Q: What is the target, and where is its site? These are the sequences.

Target: MAMPNFGDMMKQLQEAGAKMQDLQKQLEKLVSEGEAGGGMVRAKVNGRQKLLELTIDPEIMDDVDMVQDLVVAAVNKALEASAQLAQSEIQKAAGGMINPADLMKQFGGQG

Starting binder: SRDYDEKRRLLVELLRAARRGASPERIDEIARRLDRAIERLVTRHGMSPEKAAITRGSLLSAAEDLARRN

Predicted starting complex, target first:
């Protein structure tokens, strides 16, 4: 299917732009959580990878080195979860606007 | 409660041992004590078996978190 007219292509690009704006708003509302140290530290991030909340159990507050290590671990886990959710939402949005399988077959993907 | 306090103290002990690179035998000893403390929470305090299983899983992950932080 190699013959889209210019008007059809421009319409698809405009619709993709509007969907991208909606997607960004949806991603801001997604919340992912990571934890470390058996729940001693928990972190929440949104789908645009902003840190929203950090909870630290008071039992470890007198050990700064442990707190720092667990905070890094919890935040990194929350960011990994956020990236997976964001990718899933992006794929859903792409499937609703553009048929990626047809595009991949059309271009043949070698090299 | 005293049972929850004991679980938290054992978790801190496990985290410190893992951070310092304690032997697998030492880590296992603390983990077994912590497992028994979790079982007391199930039997005496109504912790669900599902929450206990999740708690046990996160303890394994916790030791791994600190070992990777070299």
């Amino acid at each position: 299917m190699a013959m889209p007219n210019f008007g059809d292509m421009m319409k698809q690009l405009q619709e993709a732009g509007a969907k991208m704006q909606d997607l960004q708003k949806q991603l801001e509302k997604l919340v992912s959580e990571g934890e470390a140290g058996g729940g001693m530290v928990r972190a929440k991030v949104n789908g645009r990878q902003k840190l929203l909340e950090l909870t630290i159990d008071p039992e470890i507050m007198d050990d700064v080195d442990m707190v720092q290590d667990l905070v890094v671990a919890a935040v990194n886990k929350a960011l990994e979860a956020s990236a997976q959710l964001a990718q899933s939402e992006i794929q859903k949005a792409a499937g609703g606007m553009i048929n990626p399988a047809d595009l991949m077959k059309q271009f043949g993907g070698q090299g | 409660s005293r049972d929850y306090d004991e679980k938290r103290r054992l978790l801190v002990e496990l985290l410190r041992a893992a951070r310092r690179g304690a032997s697998p035998e030492r880590i296992d000893e603390i983990a077994r004590r912590l497992d028994r403390a979790i079982e007391r929470l199930v039997t005496r305090h109504g912790m669900s078996p599902e929450k206990a299983a999740i708690t046990r899983g996160s303890l394994l992950s916790a030791a791994e978190d600190l070992a990777r932080r070299n």

A: The target is the nucleoid-associated protein CT0805 from Chlorobaculum tepidum, and the binder is a 70-residue helical minibinder. The target's site includes a glycine loop, G37 to G39, flanked by strand residues E35, A36, M40 and R42. Beside it lies an acid-rich stretch from D57 to L70. All structures here are modelled, so read every effect on binding as a prediction, not a measurement.

Q: The first design changes the binder from R to Q at position 9, L to S at position 11 and S to N at position 58. What happens?

A: Positions 9 and 11 lie in helix 1 and position 58 in helix 3. The starting binder has no reliable placement on the target, so their original contacts are unknown. This design ranks worse. It has no clear placement either, and the start remains the current lead.

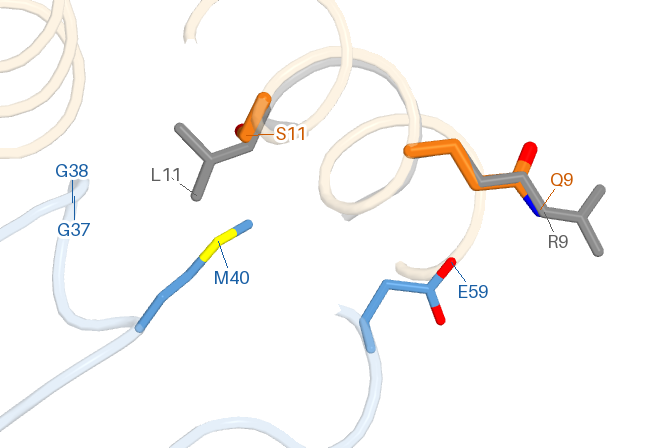
L to S at position 11 and R to Q at position 9, with old side chains gray, new ones orange, and target G37, G38, M40 and E59 blue. In every panel, a dashed line is a polar contact in that particular model; a bond that most other predictions lack is treated as absent in the text.

Q: What about L to H at position 11, R to Y at position 16 and L to A at position 59?

A: Binder R16 is in helix 1 and L59 in helix 3, again without known partners. Predicted binding is weaker. The docking stays uncertain, so contacts cannot say why.

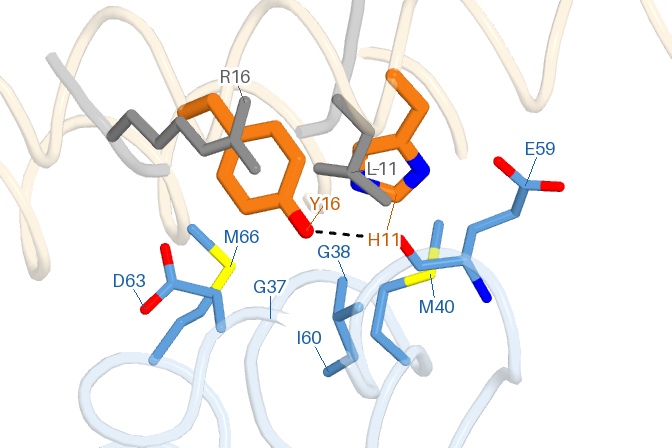
R to Y at position 16 and L to H at position 11, with target residues including M40, E59 and D63.

Q: And L to A at position 11, R to L at position 16 and D to E at position 65?

A: None of the old residues, including D65 in binder helix 3, has assignable contacts. The modelled interaction gets weaker, and no dependable binding mode emerges.

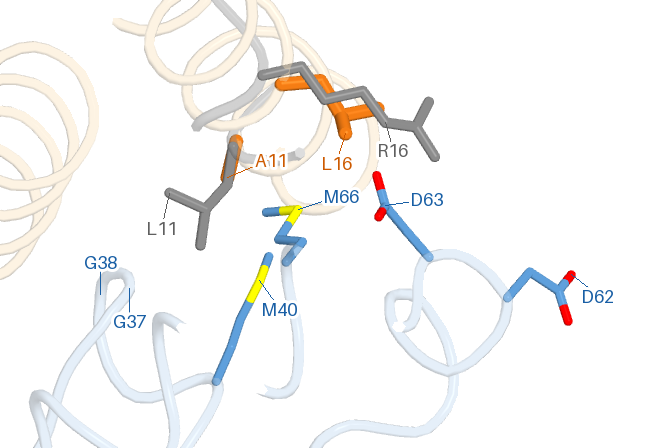
R to L at position 16 and L to A at position 11, with target residues including M40, D62 and M66.

Q: How about R to N at position 8, R to K at position 9 and D to Y at position 65?

A: The old contacts are unknown here too. The ranking is essentially unchanged and the placement unresolved, so the start is still the current lead.

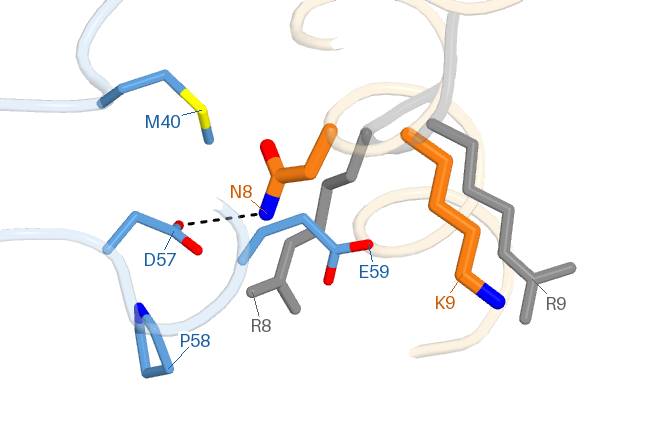
R to N at position 8 and R to K at position 9, with target M40, D57, P58 and E59.

Q: What comes of S to T at position 58 with L to A at position 59?

A: These helix 3 neighbours begin without defined partners. Predicted binding is far stronger, and this design becomes the current lead. Binder T58 rests against target E35 and A36, hydrogen bonding to E35 and the G38 backbone, while binder A59 grazes target G37 and G38. Glycines leave their backbone exposed, so a small alanine may let the helix approach closely enough for threonine to bond there. Neither edit is tested alone.

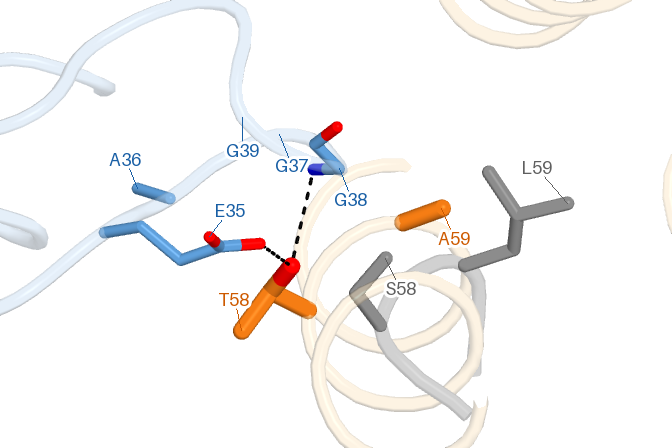
S to T at position 58 and L to A at position 59, with target E35 through G39.

Q: What about R to Q at position 19, T to A at position 58 and A to L at position 59?

A: Binder R19, in helix 1, forms salt bridges with target D63 and D65 and leans on M66. Binder T58 and A59 face the glycine loop. The design ranks far worse and loses its clear placement. The missing charge, missing hydroxyl and added bulk could each contribute.

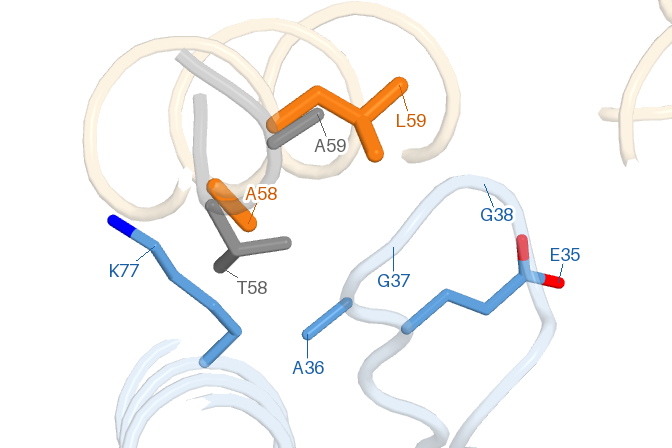
T to A at position 58 and A to L at position 59, with the old binder overlaid on the new pose and target E35 through G38 and K77.

Q: And R to L at position 8, R to L at position 19 and A to L at position 59?

A: Binder R8 pairs with target D57 and touches E59, binder R19 pairs with target D63 and D65, and binder A59 skims the loop. The modelled interaction gets far weaker, with no trustworthy docking. Leucine cannot replace those salt bridges, and may also fit poorly at position 59.

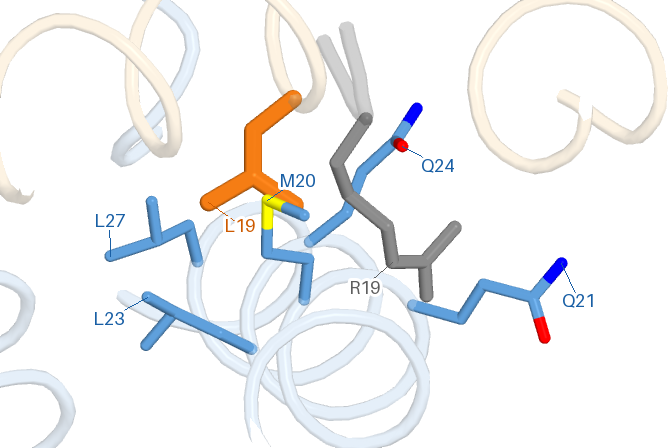
R to L at position 19, with the old binder overlaid on the new pose and target M20, Q21, L23, Q24 and L27.

Q: How about R to K at position 19, D to S at position 65 and R to K at position 69?

A: Binder R19 meets target D63, D65 and M66, binder D65 has no consistent partner, and binder R69 pairs with target D69. This design ranks slightly better, so all three edits enter the current lead. Binder K19 keeps only its contact and salt bridge with target D63, while binder K69 both pairs with and lies against target D69. Contacts do not clearly explain the gain, though removing a negative charge may help against an acidic site.

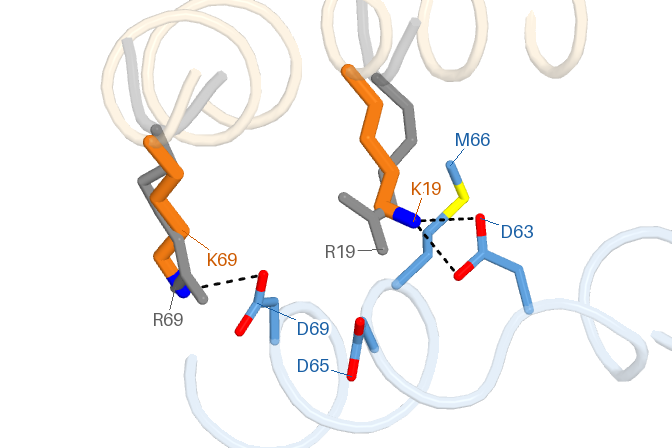
R to K at positions 19 and 69, with target D63, D65, M66 and D69.

Q: What follows from L to A at position 11, K to I at position 51 and A to L at position 59?

A: Binder L11 covers target G37, G38 and M40. In binder helix 3, K51 brushes target E35 and A59 the loop. Predicted binding is far weaker. Binder A11 scarcely reaches target M40, binder I51 has no lasting contact, and L59 presses on the loop. Binder I54 and T58 lose their contacts with target E35, although new contacts appear elsewhere. Less bulk at 11 and more at 59 may shift how the helices sit.

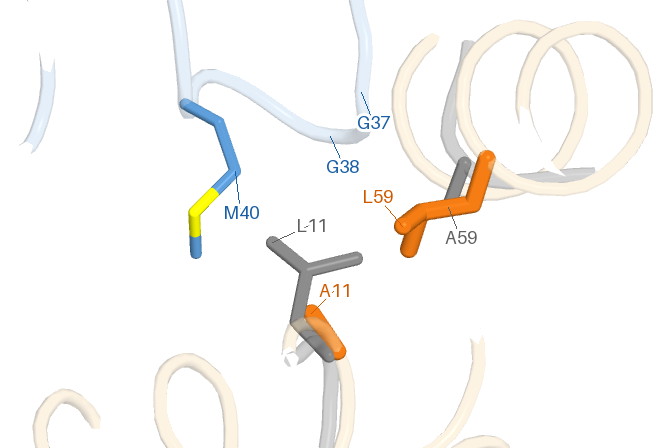
L to A at position 11 and A to L at position 59, with target G37, G38 and M40.

Q: And K to H at position 7, T to A at position 58 and A to L at position 59?

A: Binder K7, in helix 1, just reaches target G38. Binder T58 hydrogen bonds to target E35 and G38, and binder A59 sits lightly against the loop. The ranking is far worse, and the placement becomes uncertain. Both designs with this pair of edits at 58 and 59 lose their defined docking, which suggests the pair matters.

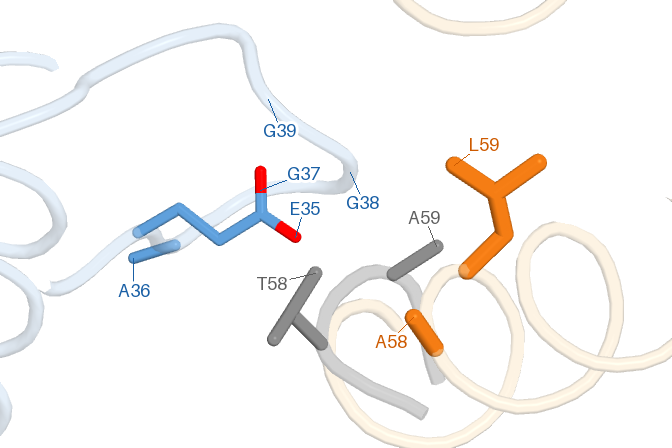
T to A at position 58 and A to L at position 59, with target E35 through G39.

Q: What about R to L at position 8, R to E at position 16 and K to R at position 69?

A: Binder R8, R16 and K69 form salt bridges with target D57, D62 and D69 respectively, and R16 also hydrogen bonds to the target's E59 backbone. The modelled interaction gets much weaker, leaving no reliable arrangement. An earlier lead tolerates R69, so the likelier cause is losing two positive charges and introducing an acid among the target's acids.

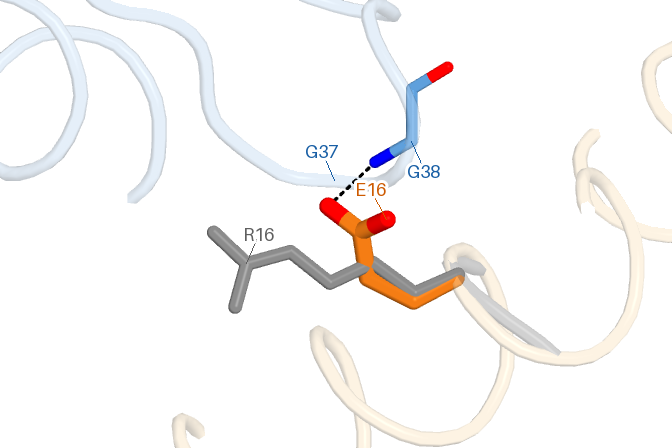
R to E at position 16, with the old binder overlaid on the new pose and target G37 and G38.

Q: How do L to M at position 11 and V to I at position 12 fare?

A: Both old residues touch target M40, and binder L11 also covers the loop. Predicted binding is slightly weaker. Binder M11 keeps the same partners, while I12 meets target E59 instead of M40. Trading a nonpolar neighbour for a charged one may cost a little, despite added contacts from binder K7 and K19.

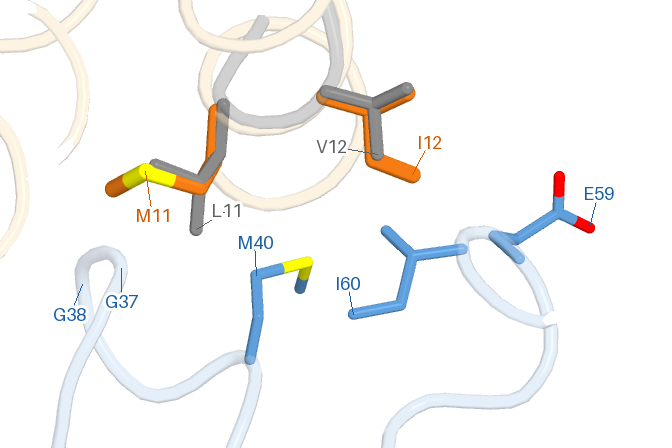
L to M at position 11 and V to I at position 12, with target G37, G38, M40, E59 and I60.

Q: And K to D at position 51, I to R at position 54 and T to H at position 55?

A: Binder K51 grazes target E35, binder I54 rests on it, and binder T55 lies against target G38. The design ranks about level, so the current lead stays. Binder R54 gains a salt bridge and H55 a hydrogen bond to target E35, while binder D51 finds no stable partner. The cost of stripping water from these polar groups may offset the new bonds.

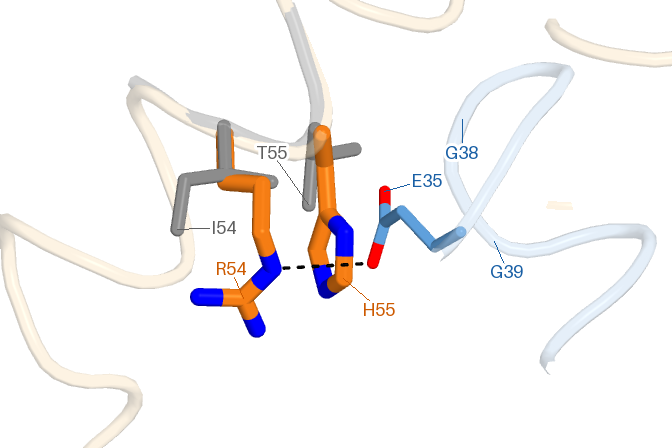
T to H at position 55 and I to R at position 54, with target E35, G38 and G39.

Q: What about L to A at position 11, T to A at position 58 and K to R at position 69?

A: Binder L11 covers the loop and target M40, binder T58 bonds to target E35 and G38, and binder K69 pairs with target D69. This one ranks far worse. On the binder, R69 keeps the salt bridge, but A11 makes only glancing contact. A58 loses both side-chain hydrogen bonds, though its backbone bonds to target G37. With binder A59 retained, the two smaller side chains are the likely cause.

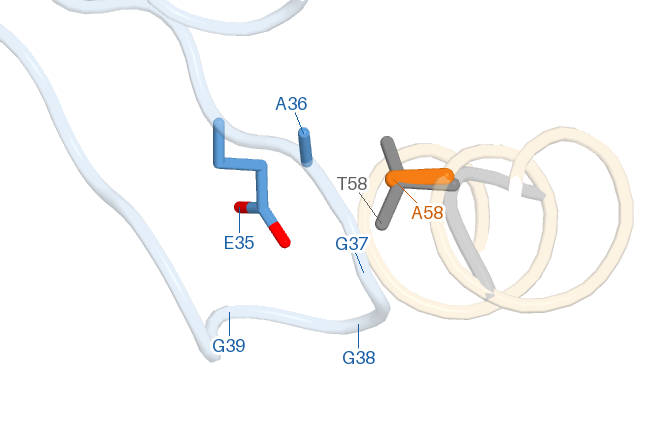
T to A at position 58, with target E35 through G39.

Q: How about L to I at position 11, K to R at position 51 and I to L at position 54?

A: Binder L11 lies on target G37, G38 and M40, while binder K51 brushes target E35 and binder I54 rests against it. The modelled interaction gets slightly stronger, making this the current lead. Binder I11 still covers target G38 and M40. Binder L54 stays against target E35, and binder R51 forms a salt bridge with it. That bridge may narrowly outweigh R51's closeness to the positive target R42 and the loss of binder T58's contacts with E35, but no edit is isolated.

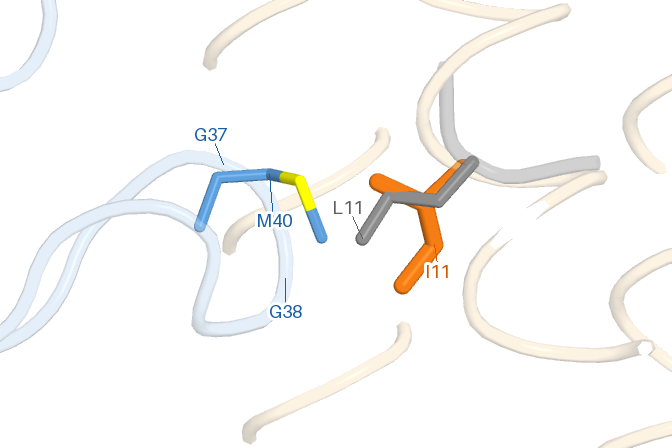
L to I at position 11, with target G37, G38 and M40.

Q: Which design is best overall?

A: That last one, which carries I11, K19, R51, L54, T58, A59, S65 and K69. It ranks far better than the start, with moderate confidence in its predicted interface.

Final binder: SRDYDEKRRLIVELLRAAKRGASPERIDEIARRLDRAIERLVTRHGMSPERAALTRGTALSAAESLARKN

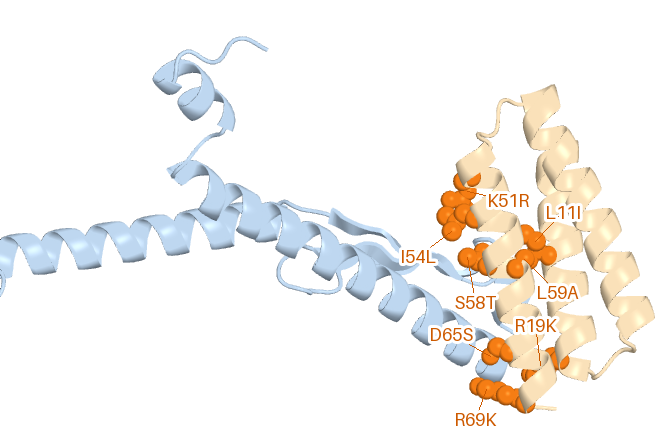
The whole final complex, with the target pale blue, the binder pale orange and side chains that differ from the start as orange spheres.

Q: What does this target want from a binder?

A: The predictions favor a close fit over the glycine loop, with binder T58 bonding to its backbone, a small A59 alongside and T55 against target G38. They favor nonpolar side chains on the target's methionines: binder I11 or L11 and V12 on M40, and binder L15 and L66 on M66. Around these, positive binder residues at 8, 16, 19, 51 and 69 pair with target D57, D62, D63, E35 and D69 respectively, and binder L54 also rests on E35.

Although the edits all come in groups, the predictions argue against alanine at binder position 11 or 58, leucine at 59, and removing the positive charge at 8, 16 or 19. Extra polar bonds do not guarantee stronger predicted binding.